The starting design is a 117-residue nanobody (VHH) modelled against an acyl carrier protein from Gammaproteobacteria. All structures and outcomes here are computed, and none comes from an experiment. Residues are numbered sequentially along each chain, not by an antibody scheme.

Target: MNDTTIIEQPTIEEIQTETKKLLAKRLSITESEVDLNKTFTGYGLDSIDAITLIGDLEDQYDIELPSTLLWDFNNINEMAEYVANNFKDLTL

Starting design: QVQLQESGGGLVQPGGSLRLSCAASGSISGAILLGWYRQAPGKQRELVAAIVGEDRTDYADSVKGRFTISRDNAKNTVYLQMNSLKPEDTAVYYCTAIFRDEPYPYWGQGTQVTVSS

Co-folded model of the target and the binder:
Amino acid sequence: MNDTTIIEQPTIEEIQTETKKLLAKRLSITESEVDLNKTFTGYGLDSIDAITLIGDLEDQYDIELPSTLLWDFNNINEMAEYVANNFKDLTL
Amino acid sequence: QVQLQESGGGLVQPGGSLRLSCAASGSISGAILLGWYRQAPGKQRELVAAIVGEDRTDYADSVKGRFTISRDNAKNTVYLQMNSLKPEDTAVYYCTAIFRDEPYPYWGQGTQVTVSS
Repeated sequence: MNDTTIIEQPTIEEIQTETKKLLAKRLSITESEVDLNKTFTGYGLDSIDAITLIGDLEDQYDIELPSTLLWDFNNINEMAEYVANNFKDLTL
Repeated sequence: QVQLQESGGGLVQPGGSLRLSCAASGSISGAILLGWYRQAPGKQRELVAAIVGEDRTDYADSVKGRFTISRDNAKNTVYLQMNSLKPEDTAVYYCTAIFRDEPYPYWGQGTQVTVSS
């Protein structure tokens, strides 16, 4: 359904940046401490944190993501590529 | 709204086993996360085990190989089989669930597990 709100398709870099912000906030670290190639498990995220971060991304872009997203992809780079390349199919 | 109620806690000797149950007041088949967390006095609540989505499991390193999470959707119940228990496993164990349309976790009231001689 067409409405007055338009969500522009994000670039890989935009998703990387937003994910860094969300991850840094959850871990209470600075964004510069987030390495795009470090594994999600290497950050020590627990399952609730991972699910909540996925939900934050869904809200940011108004999309539906797999609940297993952060287990399916090893790092922010791989996850961001998936989301960007599949964005149209993920749009609600 | 779902209510979660834990049972099966108690006092057990080191090396012993316990099976925790978490009964839900409604269906758990749609949960995106079903899990067990624990909190020892003076410590933060920590993940023990979770089922993510339909069948992916996630365990704390400290319990891998000793604990097994499972569920029975027909009974709306989540289980935690705890084997080879250690004093370090002493804590209040909490059941949790997250559903896609409800962004905040539901929590049970907790059940005490004490591992001591």

The binder's I32 and L33 (CDR1), I98 and P105 (CDR3), and framework Y37 and W107 gather around the target's helical I48 and I51. Binder Y37 and D58 hydrogen-bond to target D46 and S47, respectively. In CDR2, V52 and R56 lie against target W71, while R100 in CDR3 pairs with target E58 and E64.

The first variant, I32->R in CDR1, outperforms the starting design in silico. Like isoleucine, arginine packs against target I51 and S67, but it adds a salt bridge to E58 and hydrogen bonds to S67 and the L65 backbone. Its long stem and charged tip seem to suit this border between hydrophobic and acidic surface. This variant becomes the current lead.

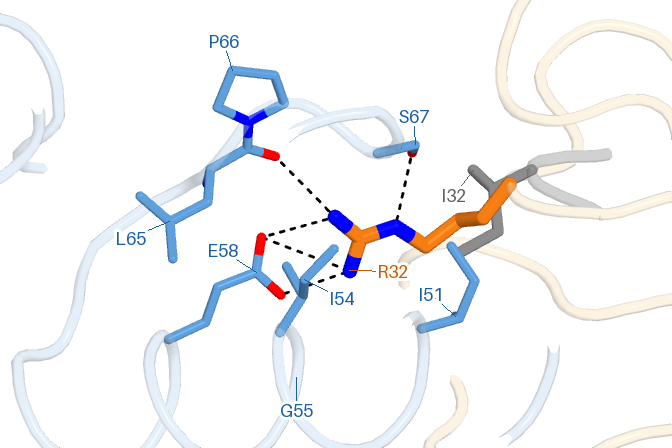
I32->R near target I51, E58, L65 and S67, with the old side chain gray, the new one orange and target residues blue. These views use one predicted model apiece and draw its polar contacts as dashes; the text goes by what most predictions agree on, which may be fewer bonds.

With R32->K + G53->V, predicted binding is much weaker than the current lead's. Lysine keeps the charge, yet of arginine's contacts it retains only the packing on target I51. V53 in CDR2 presses on target S67 and T68, and binder T96 gains target I48, but the binder's V52, I98 and R100 lose contact with T68, I48 and E58, respectively. Either mutation could be responsible.

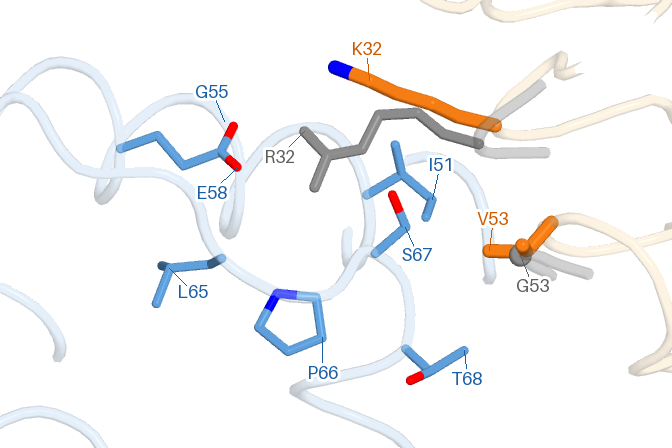
R32->K + G53->V near target I51, E58, S67 and T68.

R32->L on its own underperforms by a wide margin in silico. Leucine still covers target I51 and S67 but cannot form arginine's salt bridge or hydrogen bonds, and binder R100 also lets go of the target's L65 backbone. Arginine's advantage therefore appears to lie in its polar tip.

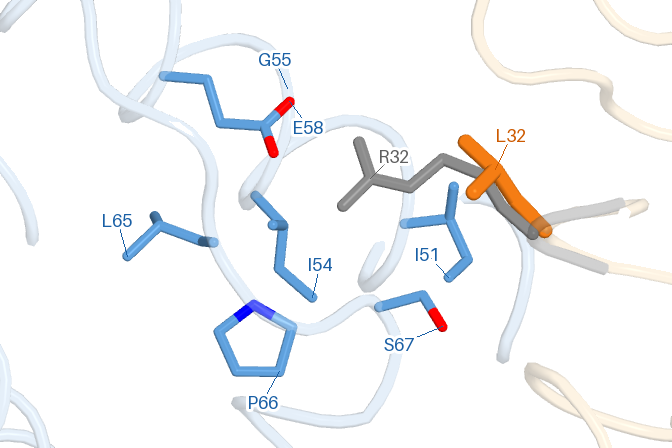
R32->L near target I51, E58, L65 and S67.

R56->M in CDR2 leaves predicted binding about the same. Methionine preserves the packing on target T68 and W71 and gives up the salt bridge to D72, suggesting that this charge pair adds little. The current lead keeps R56.

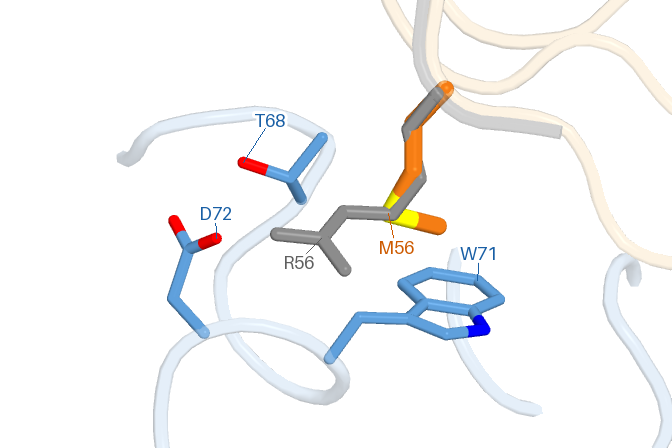
R56->M beside target T68, W71 and D72.

The pair G53->D + I98->H falls far below the current lead in silico. D53 gains a hydrogen bond to target S67, but H98 in CDR3 holds only I51, where isoleucine also reached I48, and binder V52 slips off target T68. A polar ring on a hydrophobic patch and an added negative charge facing an acidic protein are both plausible costs.

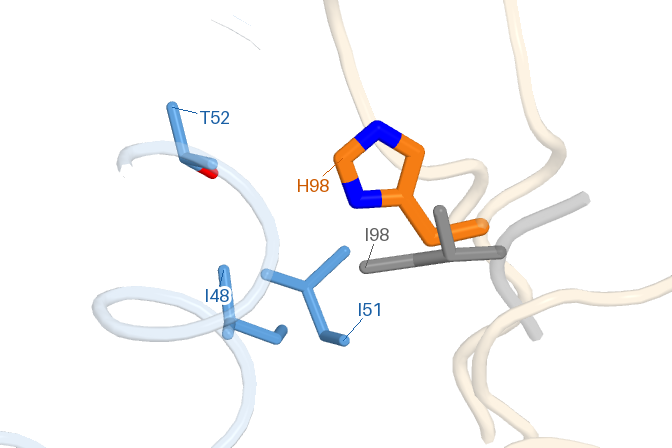
I98->H beside target I48, I51 and T52.

For R32->H + G53->H + D58->N, predicted binding is far weaker. The model cannot place this variant reliably, so its contacts offer no explanation. It removes R32's polar network, adds bulk beside target S67, and alters a CDR2 residue that hydrogen-bonds to target S47 and W71.

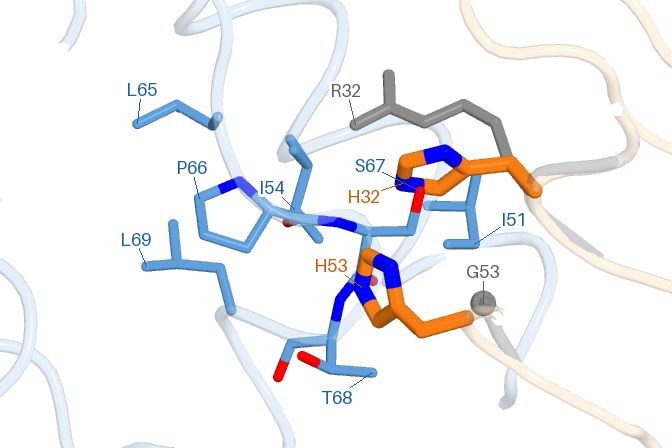
R32->H + G53->H, laid onto the earlier design's pose, near target I51, L65, S67 and T68.

S29->F + R32->L + P103->K also underperforms in silico. Position 29 in CDR1 makes no lasting contact with either side chain, and L32 again forfeits arginine's polar bonds. K103 in CDR3 forms salt bridges with target E58 and D59, where proline had no steady partner. The drop is smaller than for R32->L alone, which may reflect these bridges, although F29 is present too.

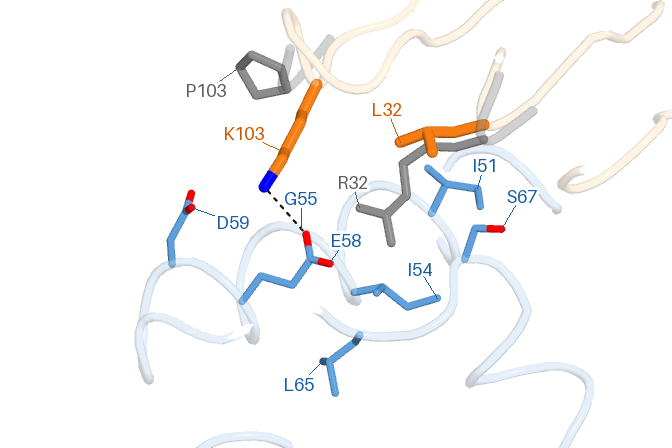
R32->L + P103->K near target I51, E58, D59 and S67.

Combining R32->L + G53->R + R56->K sharply weakens predicted binding. No dependable pose emerges. Leucine at 32 is already costly alone, and a large residue replacing G53 may crowd target S67, but the contributions cannot be separated.

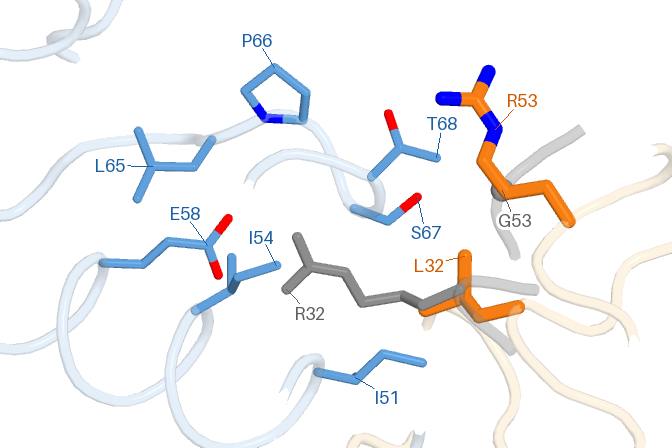
R32->L + G53->R near target I51, E58, S67 and T68.

A50->K + P105->W performs far worse than the current lead in silico. Its placement on the target is uncertain. In the current lead, A50 in CDR2 grazes target S47 and P105 rests on I48, so either larger side chain may lack room.

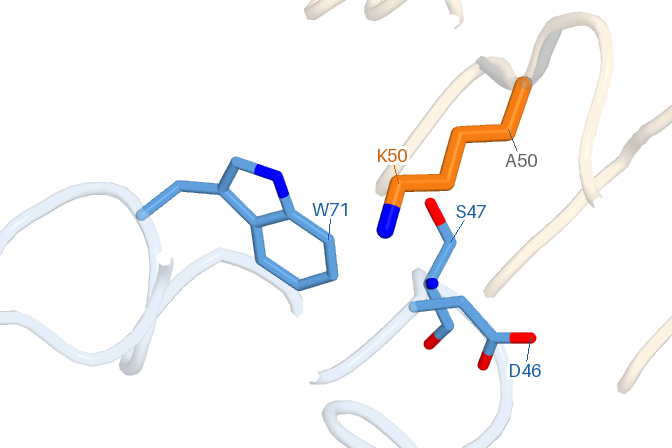
A50->K, laid onto the earlier design's pose, near target D46, S47 and W71.

Predicted binding is weaker with T96->I in CDR3. Isoleucine packs on target I48, which threonine only brushes. However, binder P105 loses I48, and binder Y37 loses its packing on D46 and its hydrogen bond to the I48 backbone. The new contact seems to come at the expense of its neighbours.

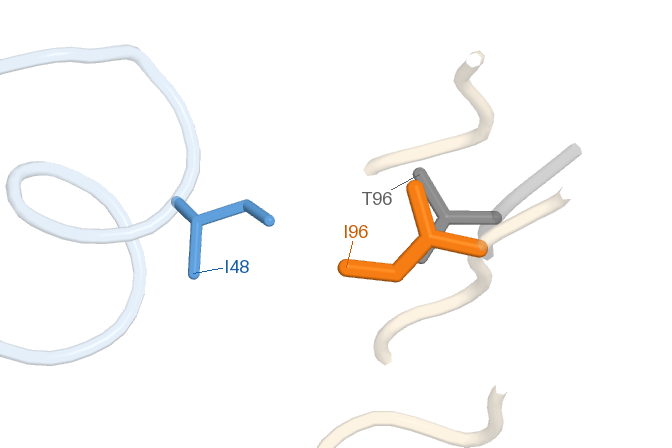
T96->I beside target I48.

V52->I + R56->M + Y104->G outperforms the current lead in silico. The slightly larger I52 keeps target T68 and W71 and extends to S67. M56 again retains its packing without the D72 bridge, and position 104 in CDR3 has no stable contact before or after. Since R56->M alone was neutral, the gain probably comes from fuller packing at 52 or altered loop flexibility at 104. All three mutations are carried forward.

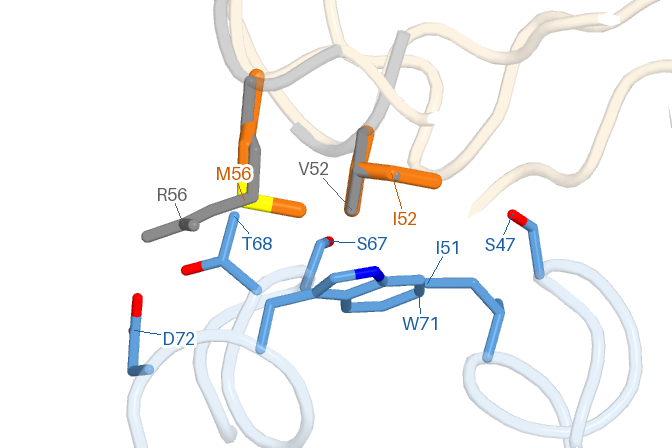
V52->I + R56->M near target S67, T68, W71 and D72.

I98->V performs on a par with the new current lead in silico. The shorter valine keeps target I51 and no longer reaches I48, so that contact looks dispensable when the side chain stays aliphatic. I98 is retained.

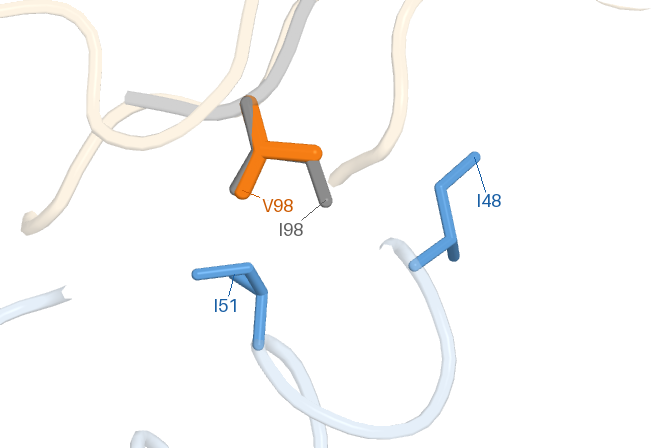
I98->V beside target I48 and I51.

With R32->L + M56->K + R100->K, predicted binding is weaker. L32 touches only target I51. K56 keeps the packing on T68 and W71 and restores a bridge to D72, while K100 bridges to E64 but no longer packs on it or reaches target E58. Neither arginine's link to E58 survives, and the earlier result for R32->L makes that mutation the likeliest cause.

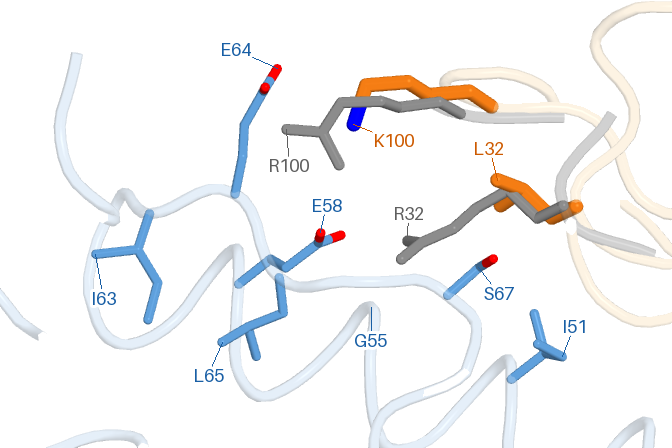
R32->L + R100->K near target I51, E58, E64 and S67.

Reverting with M56->R makes no appreciable difference to predicted binding. The salt bridge to target D72 returns and the packing on T68 and W71 persists, again implying that charge matters little here. M56 stays.

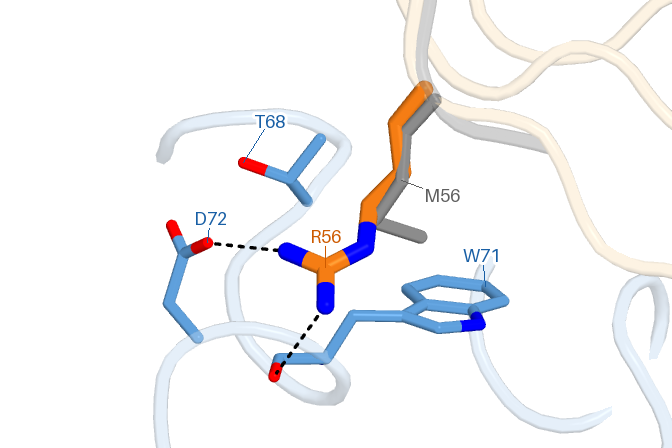
M56->R beside target T68, W71 and D72.

I52->R + D58->N + P105->I underperforms severely in silico. The model finds no convincing arrangement of the complex. Arginine may fit poorly where I52 nestles against target S67, T68 and W71, but the other mutations alter residues contacting S47 and I48, leaving the cause open.

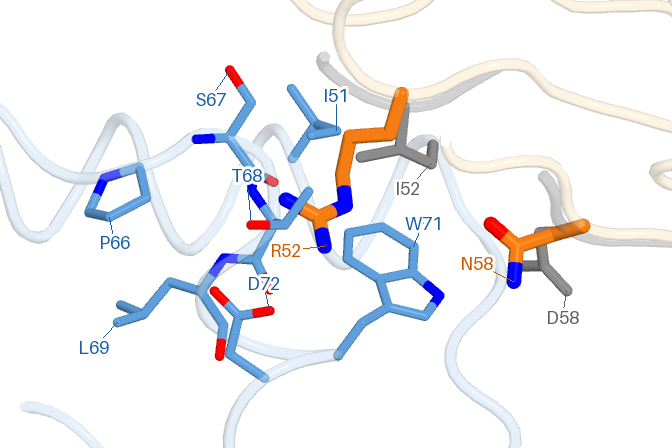
I52->R + D58->N, laid onto the earlier design's pose, near target S67, T68, W71 and D72.

Predicted binding is stronger with D58->V + P103->R. Binder V58 gives up the hydrogen bond to target S47 and only skims S47 and W71. R103 reaches the target helix, hydrogen-bonding to the T52 backbone, packing on G55 and forming salt bridges with D56 and D59. These contacts are the likelier source of the gain, though removing a negative charge near an acidic target may also help. Both mutations enter the current lead.

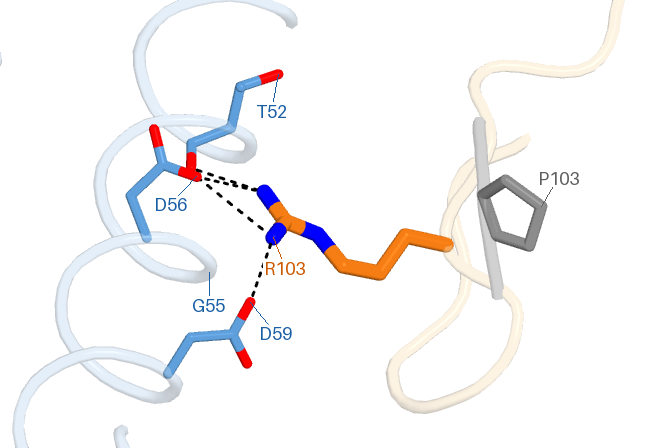
P103->R beside target T52, G55, D56 and D59.

R100->K alone roughly matches the current lead in silico. Lysine packs on target E64 but loses the salt bridges to E58 and E64 and the hydrogen bond to the L65 backbone. The contacts do not explain why this costs so little. R100 is kept.

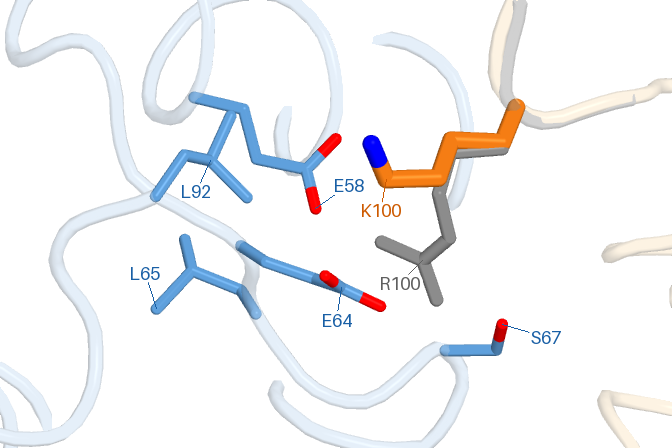
R100->K near target E58, E64 and L65.

The best design overall carries I32->R + V52->I + R56->M + D58->V + P103->R + Y104->G. It far outperforms the starting design in silico, and its interface is confidently predicted.

Final design: QVQLQESGGGLVQPGGSLRLSCAASGSISGARLLGWYRQAPGKQRELVAAIIGEDMTVYADSVKGRFTISRDNAKNTVYLQMNSLKPEDTAVYYCTAIFRDERGPYWGQGTQVTVSS

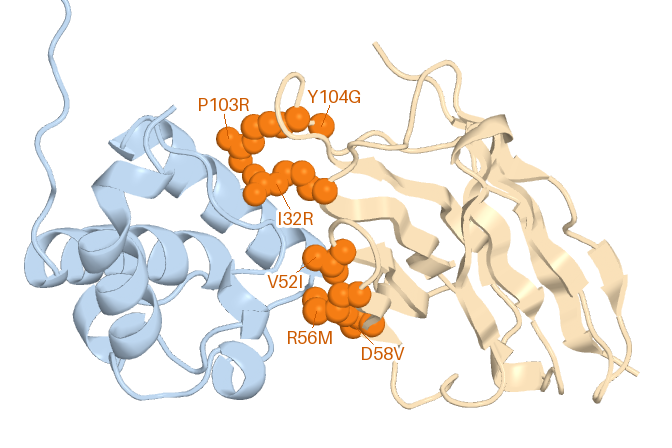
The final complex, with the target pale blue, the binder pale orange and side chains that differ from the start shown as orange spheres.

Against this target, the predictions favor a hydrophobic centre bordered by positive charge. The binder's L33, Y37, I98 and W107 cover target I48 or I51, with valine also acceptable at 98. Isoleucine at 52 and methionine or arginine at 56 supply the packing on target T68 and W71. The clearest preference is for arginine at 32, which combines packing on I51 with polar bonds to target E58, L65 and S67. Arginine at 103, introduced together with V58, suits the target's D56 and D59, while position 100 accepts arginine or lysine.

The predictions argue against replacing R32 or placing isoleucine at 96. They also suggest keeping G53, A50 and P105 and avoiding histidine at 98 or arginine at 52, although those positions fared badly only in combined mutations. A salt bridge to target D72 brings no predicted benefit.